# Reshaping a minibinder against serine acetyltransferase

The surface that this minibinder covered on bacterial serine acetyltransferase was largely a helical strip of hydrophobic side chains, with a lysine near one end and acidic residues and more polar loops at the other. The 76-residue binder laid its first helix along the strip, while its N-terminal loop reached across to the target's loops.

Target sequence: MTFKEILLESRQNYTKKSKIVVLIFRFSTYYTSSNIFKKLIGAVFICLNTIINEFFFSVEIPHTTKIGKGLKIWHPHGIVINKGCIIGNNFEIRHNCTCGANKLAIPNKFLIGDNVSMGVNSCILGDDIRIGDNVLVGAGVILMSSVLSNHYVIGNKPIIKVLKDRS

Starting binder: HHPDYYDPYYESRWRRLLEGFQHLYAVLRELAAAGFGSPRLERIIRIVKELIPFVRPIAPEADEAMEAARERRRQQ

Folding the sequences together gives this model.
């Protein structure tokens, strides 16, 4: 992404914290540039991506994670994205979400399409997961299977019962 | 007879911090070698180099457990 595109992506985020987190992550990806000055910017922001985003905000998105343009982080805390994820454009993620957390993860097994949105406290977990384009993952959903494009995912309704005294 | 499991995508934040300083050191050295050297740049390089030992993980439990598992497997 160009410098101007990074600034525009950051501005599309809704809070100062989110703008900072996305900006730091994007500049950290510059370390792979062949331009030594961009590479220097990248190296500085890799340090900030760890110190500020991970230690201070609890947002873990490694600088090698492949995420398309238009990243939006609604509330930048409690987020983990495995570096093996390949994510398309206009990805939206809310707080307390996890993508691809797996102790035995096989590389390049998490493919997420364009215009995917993750609701609060949602997870996409597994070894060979493919999420299509235009997918909405509902709040609190633990998704462990692939989803075709143009679908939404919701969990079961909670069971509501009368509270028994003295049971 | 269980193969050692190792998640190559699992990294502690301390290891990512260590990698960050190592990357910064390497790029600053490249900059000096490319003709941008100065007394100030050399001072910055020295500071970054001296910080690396302080951010190295004190007890990288995942790595130590992985090495221990590999050693146990070799002894079988």
């Amino acid at each position: 992404m160009t410098f101007k595109e990074i600034l525009l992506e950051s501005r599309q985020n809704y809070t100062k914290k989110s703008k900072i987190v996305v900006l730091i992550f994007r500049f950290s990806t510059y370390y792979t540039s062949s331009n030594i000055f961009k590479k220097l910017i990248g190296a500085v922001f890799i340090c900030l991506n760890t110190i500020i985003n991970e230690f201070f905000f609890s947002v873990e998105i490694p600088h090698t994670t492949k995420i398309g343009k238009g990243l939006k982080i609604w509330h930048p805390h409690g987020i983990v994205i495995n570096k093996g994820c390949i994510i398309g454009n206009n990805f939206e993620i809310r707080h307390n979400c996890t993508c691809g957390a797996n102790k035995l993860a096989i590389p390049n097994k998490f493919l997420i399409g364009d215009n995917v949105s993750m609701g609060v406290n949602s997870c996409i977990l597994g070894d060979d997961i493919r999420i299509g384009d235009n997918v909405l993952v509902g709040a609190g959903v633990i998704l462990m299977s692939s989803v075709l494009s143009n679908h939404y995912v919701i969990g079961n309704k909670p069971i509501i019962k009368v509270l028994k005294d003295r049971s | 007879h269980h193969p050692d499991y190792y998640d190559p995508y699992y990294e502690s934040r301390w290891r990512r911090l260590l990698e960050g300083f190592q990357h910064l050191y390497a790029v600053l050295r490249e900059l000096a070698a490319a003709g941008f050297g100065s007394p100030r740049l050399e001072r910055i390089i020295r500071i970054v180099k001296e910080l690396i030992p302080f951010v190295r993980p004190i007890a990288p439990e995942a790595d130590e457990a992985m090495e221990a598992a590999r050693e146990r497997r070799r002894q079988q």

All structures and outcomes were computational predictions, and no effect on binding was measured experimentally. Each round made one or more replacements in the best design so far, called the reference, and was compared with it.

## Round 1: E50G

The replacement E50G ranked better than the starting design and became the reference. Position 50 lay in the binder's second helix, and neither glutamate nor glycine made a lasting contact with the target. The contacts did not explain the gain, and glycine is ordinarily a poor helix former.

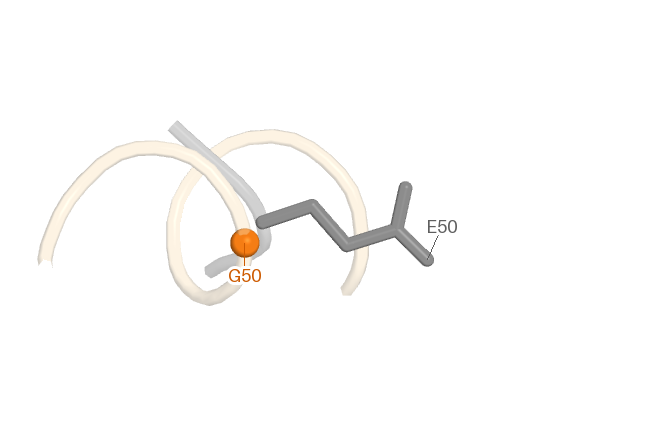
E50G, with no target residue near enough to draw; close-ups show the old side chain in gray, the new one in orange and target residues in blue. These views use one predicted model apiece and draw its polar contacts as dashes; the discussion ignores those that don't recur across predictions.

## Round 2: E30R and F36W

With E30R and F36W together, the modelled interface deteriorated, and both were dropped. Binder E30, in the first helix, had formed a salt bridge with target K39. Arginine rested against target I36 but brought a positive charge close to that lysine. At binder loop position 36, tryptophan met target F37 as phenylalanine had. Exchanging attraction for repulsion seemed the likelier cause, although neither replacement was tested alone.

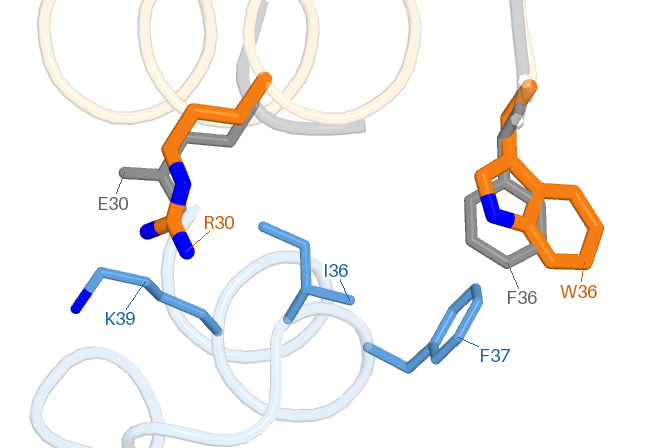
E30R and F36W beside target I36, F37 and K39.

## Round 3: E11R

E11R ranked worse, leaving the reference unchanged. From the binder's N-terminal loop, E11 had made a salt bridge with target K83, whereas arginine found no stable partner. The replacement reversed the charge as well as removing the bridge, and a positive side chain was probably a poor match for the lysine's surroundings.

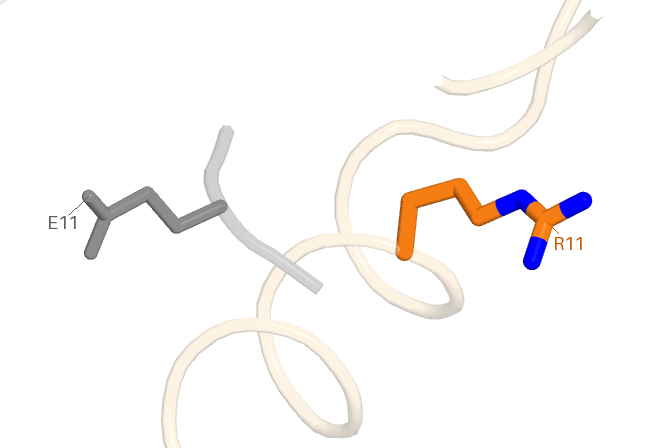
E11R, with the old binder superimposed on the new pose and no target residue within drawing distance.

## Round 4: R16Y

With R16Y, the modelled interface deteriorated sharply, and the replacement was discarded. Binder R16, in the first helix, had formed salt bridges with target E54 and E60. With tyrosine there, the binder could no longer be placed reliably on the target. Arginine spreads its positive charge over a broad tip that can engage neighbouring carboxylates, and a neutral aromatic ring presumably could not serve this acidic patch.

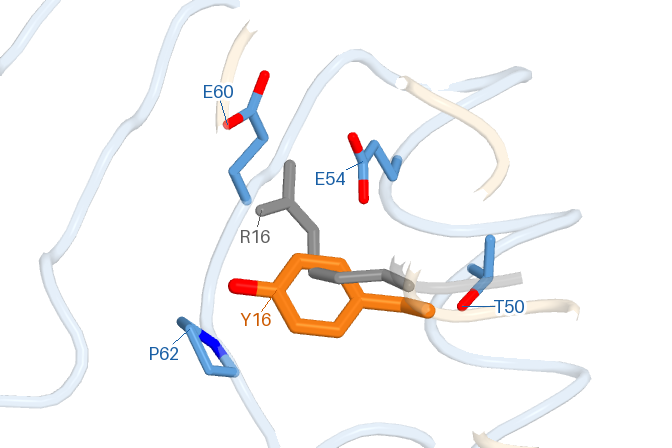
R16Y with target T50, E54, E60 and P62.

## Round 5: F21H

F21H ranked far worse than the reference and was not kept. The ring of binder F21 had lain against target C47, midway along the hydrophobic strip, and the histidine variant had no well-defined binding position. Histidine is also aromatic, but it is smaller and its nitrogens need hydrogen-bond partners. The site therefore appeared to require a nonpolar surface as well as a flat ring.

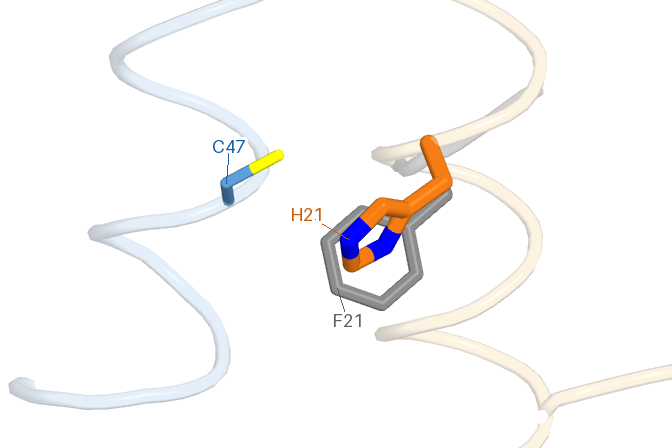
F21H next to target C47.

## Round 6: D7E and G20A

The pair D7E and G20A improved the modelled interface, and both entered the reference alongside E50G. In the binder's loop, residue 7 only grazed target N102 before and after. In the first helix, G20 had made glancing contact with target A43, I46 and C47, and alanine now packed against I46 and C47. Further contacts appeared along the helix: binder L17 with target F55, binder L24 with target C47, and binder V27 with target A43.

A methyl group plausibly filled a small gap and steadied the helix, letting the whole face settle. That made G20A the more persuasive explanation, but its effect was not separated from that of D7E.

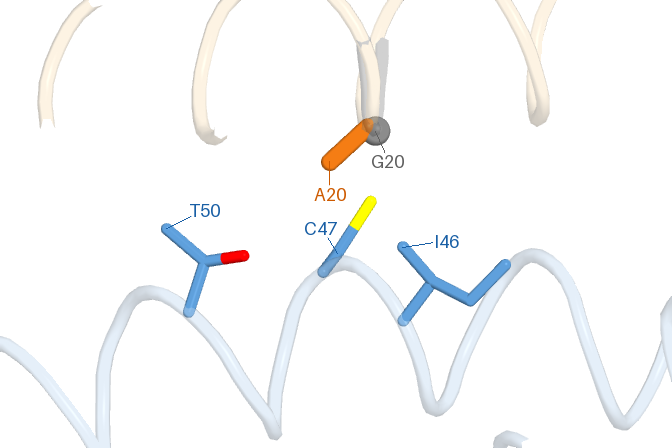
G20A with target I46, C47 and T50.

## Round 7: R13T

After R13T, the design ranked worse, so arginine stayed. Binder R13, early in the first helix, had leaned on target E54 and F55. Threonine retained those partners and even added a hydrogen bond to E54, so the contacts alone did not account for the loss. A long, positive side chain may have suited this acidic neighbourhood better, and threonine's branched shape is also less comfortable in a helix.

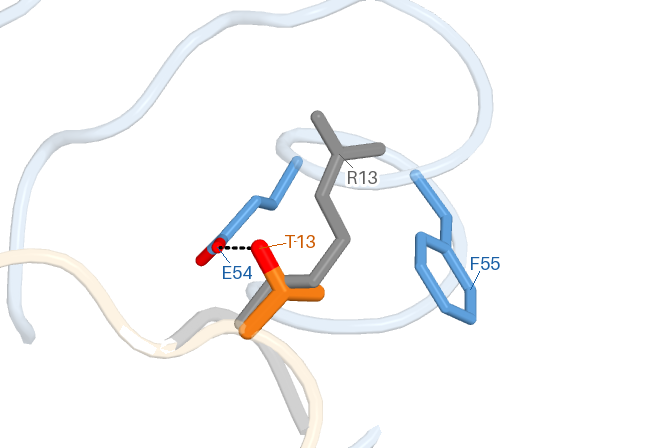
R13T beside target E54 and F55.

## Round 8: S12P and K49A

Combining S12P with K49A made the modelled interface deteriorate, and the pair was set aside. Neither binder position, 12 in the loop or 49 in the second helix, held a consistent contact with the target before or after. Proline might have restricted the backbone just ahead of the first helix, but the contacts offered no explanation, and this round could not assign the loss to either replacement.

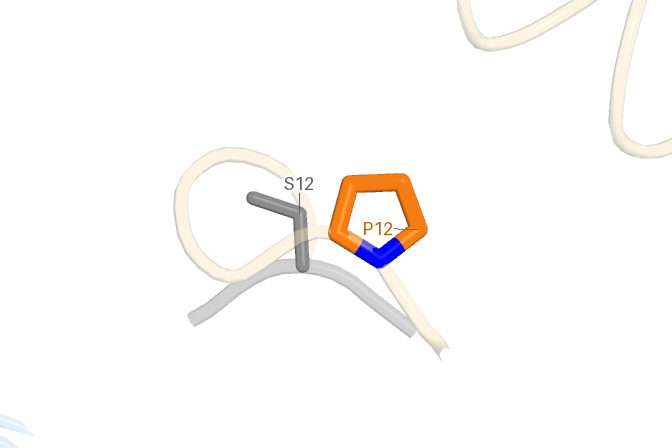
S12P, with no target residue close enough to show.

## Round 9: L31D

L31D ranked far worse and was rejected. Binder L31, late in the first helix, had packed against target I36, whereas the aspartate variant could not be positioned with confidence. A carboxylate is costly to remove from water, and this hydrophobic end of the strip probably offered little in return.

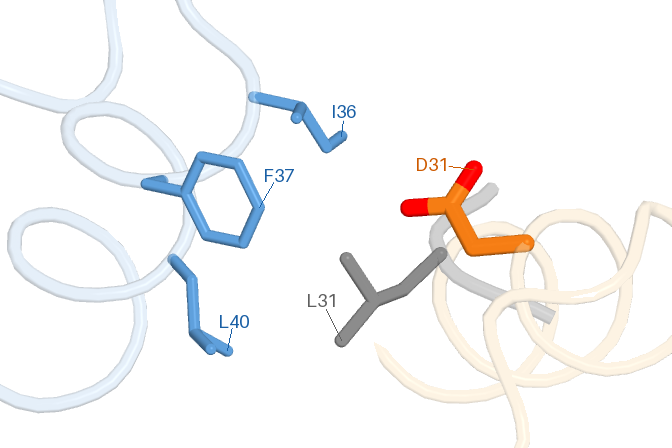
L31D, with the variant overlaid on the earlier design's pose, near target I36, F37 and L40.

## Round 10: W14I

W14I made the modelled interface deteriorate, and the reference kept its tryptophan. Binder W14 had reached from the first helix to target F55, but isoleucine made no persistent contact. The binder also shifted, losing the packing of its Y9 against target K103 and of its R16 against target E60. The broad indole ring thus seemed to help set the position of the helix and the adjoining loop.

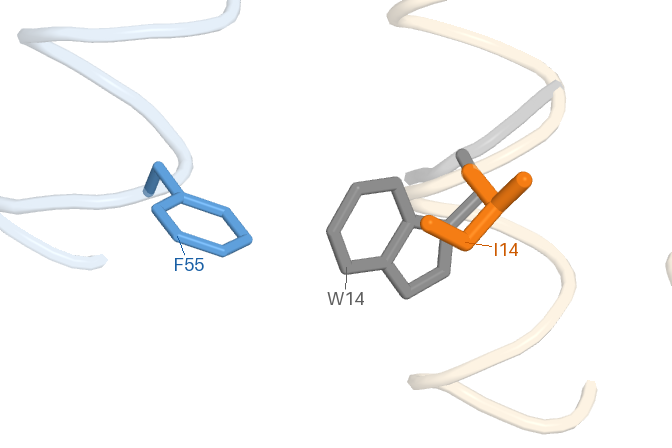
W14I next to target F55.

## Round 11: A20L and V27M

Together, A20L and V27M ranked far worse, and neither was carried forward. On the first helix, binder A20 had fitted against target I46 and C47, while binder V27 had nestled among target Y31, K39, L40 and A43. No dependable arrangement of the complex emerged for the variant. Both replacements were hydrophobic but longer, which suggested crowding, although either or both could have been responsible.

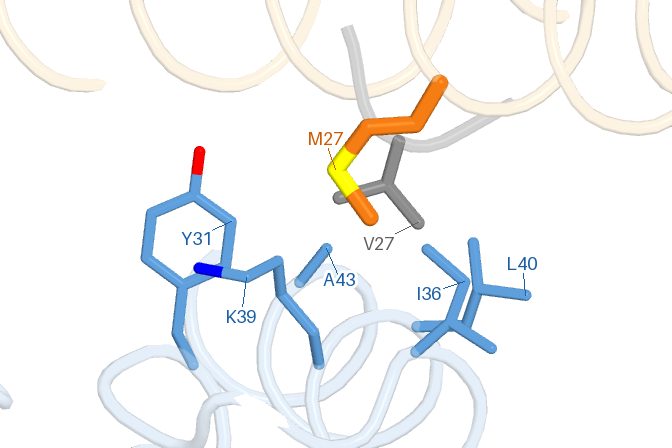
V27M among target Y31, I36, K39, L40 and A43.

## Round 12: A20Y

A20Y caused the modelled interface to deteriorate severely, and alanine was retained. The close fit of binder A20 against target I46 and C47 gave way to an uncertain placement of the whole binder. This time position 20 had changed alone. Taken with the glycine, alanine and leucine variants, the result suggested room for a methyl group and little more.

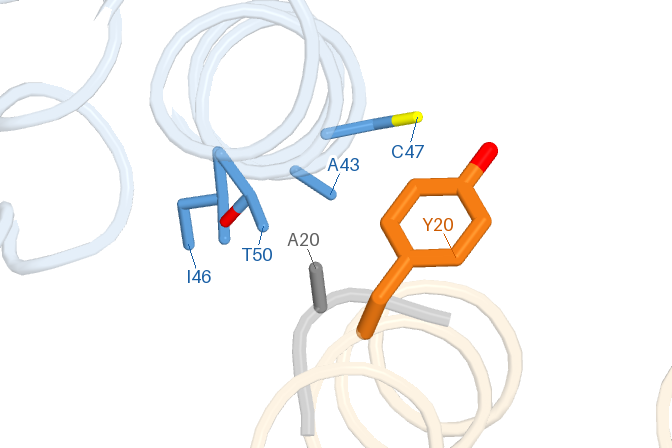
A20Y with target A43, I46, C47 and T50.

## Round 13: D4E and E30G

The design carrying D4E and E30G ranked far worse, so the reference stood. Binder D4 had only brushed target N102, and glutamate at this loop position had no regular partner. Glycine at binder position 30 gave up the salt bridge with target K39 and scarcely reached target I36. New packing between binder L31 and target L40 did not make up the difference.

As in round 2, losing the bridge to K39 accompanied a poorer result, and glycine may also have loosened the helix. Both rounds included a second replacement, so the importance of E30 remained an inference.

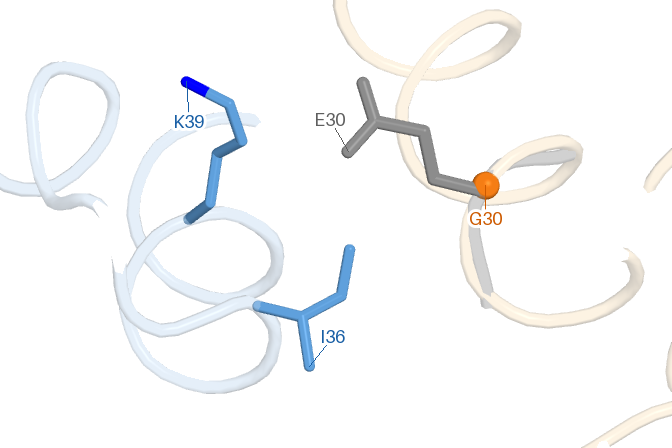
E30G beside target I36 and K39.

## Round 14: Y9L

Y9L left the ranking essentially unchanged and was not adopted. In the binder's loop, Y9 had rested against target K103, while L9 made a backbone-to-backbone hydrogen bond with target A101. Such a bond needs no particular side chain, which may explain why this position tolerated the loss of its ring.

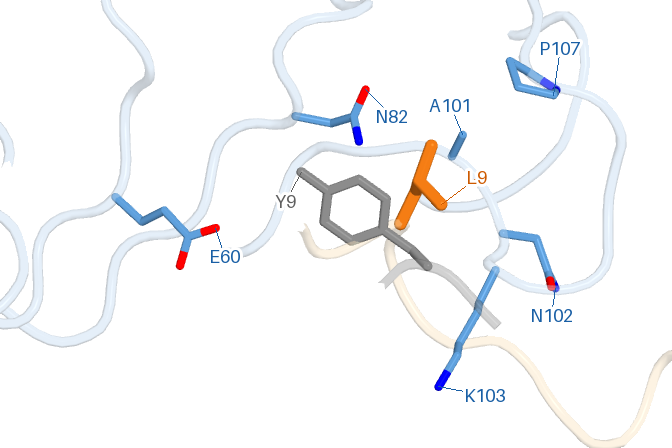
Y9L with target E60, N82, A101, N102, K103 and P107.

## Round 15: K49A and P60E

With K49A and P60E, the modelled interface improved, and this design became the reference. Both positions lay in the binder's second helix and had no sustained contact with the target in either form, although binder Y10 gained packing against target V80. Any benefit was presumably indirect, perhaps through a more regular helix once the proline was gone. K49A had also been part of the poorer pair in round 8, so its partner evidently mattered, but its own contribution remained unknown.

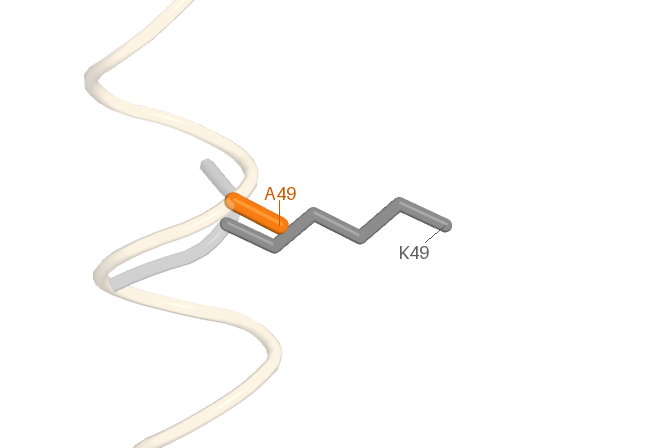
K49A, with no target residue near enough to appear.

## Round 16: D4Y and E11Q

D4Y with E11Q ranked about level with the reference, which was retained. Binder D4 had just skimmed target M144, and tyrosine packed against it. Meanwhile, glutamine at binder position 11 lost the salt bridge with target K83, and binder E7 lost its backbone hydrogen bond to target N102. Gains and losses may have cancelled. Alternatively, the bridge may have been worth little, with the arginine of round 3 suffering mainly from its positive charge.

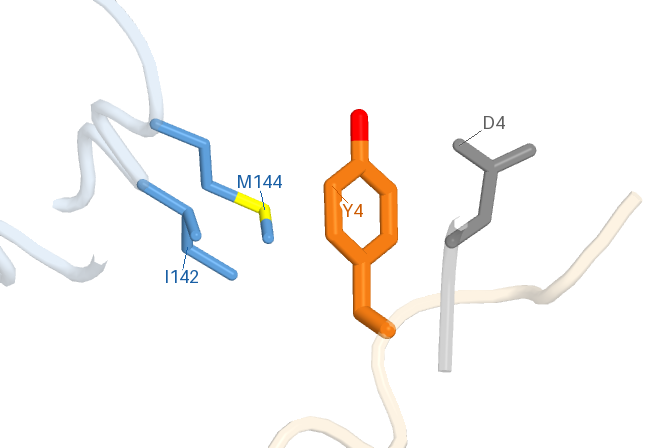
D4Y near target I142 and M144, with the old binder superimposed on the new pose.

## The final design

The best design came from round 15 and carried D7E, G20A, K49A, E50G and P60E. It ranked far better than the start, and its interface was predicted with confidence.

Final binder: HHPDYYEPYYESRWRRLLEAFQHLYAVLRELAAAGFGSPRLERIIRIVAGLIPFVRPIAEEADEAMEAARERRRQQ

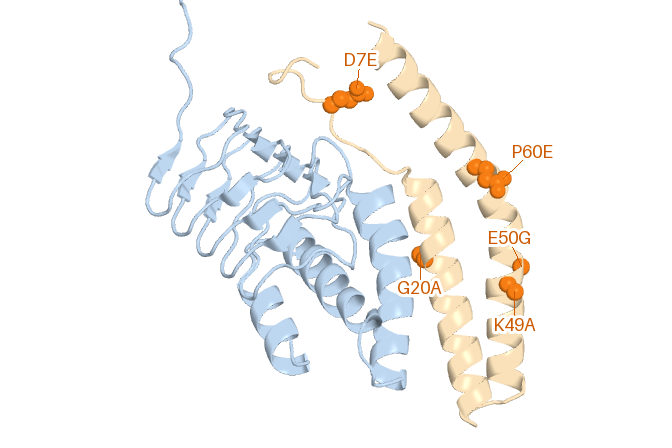
The final complex, with the target in pale blue, the binder in pale orange and side chains that differ from the start as orange spheres.

## What this target wanted from a binder

The predictions favored a closely fitted, nonpolar helix face along the target's hydrophobic strip. Binder W14 and L17 covered target F55, binder F21 and L24 met target C47, and binder V27 and L31 lay around target L40. The preferred side chains were a large aromatic at 14, a nonpolar ring at 21, an aliphatic group at 31 and a small alanine at 20. Binder H23, which was never varied, added a hydrogen bond to target Y31.

Around that face, the models favored complementary charges. The clearest case was binder R16 against target E54 and E60, supported by arginine at 13. Binder E30 opposite target K39 was probably valuable too, while the evidence for binder E11 opposite target K83 was weaker. The N-terminal loop extended the interface, with binder Y6 against target N102, L125, G126 and M144, and it tolerated some variation.

The changes to avoid, according to these predictions, were bulk at binder position 20, polar or charged groups in the hydrophobic face, loss of the positive charge at 16, and positive charges facing the target's lysines. They also favored some replacements in the second helix, away from the target, for reasons the contacts left unexplained.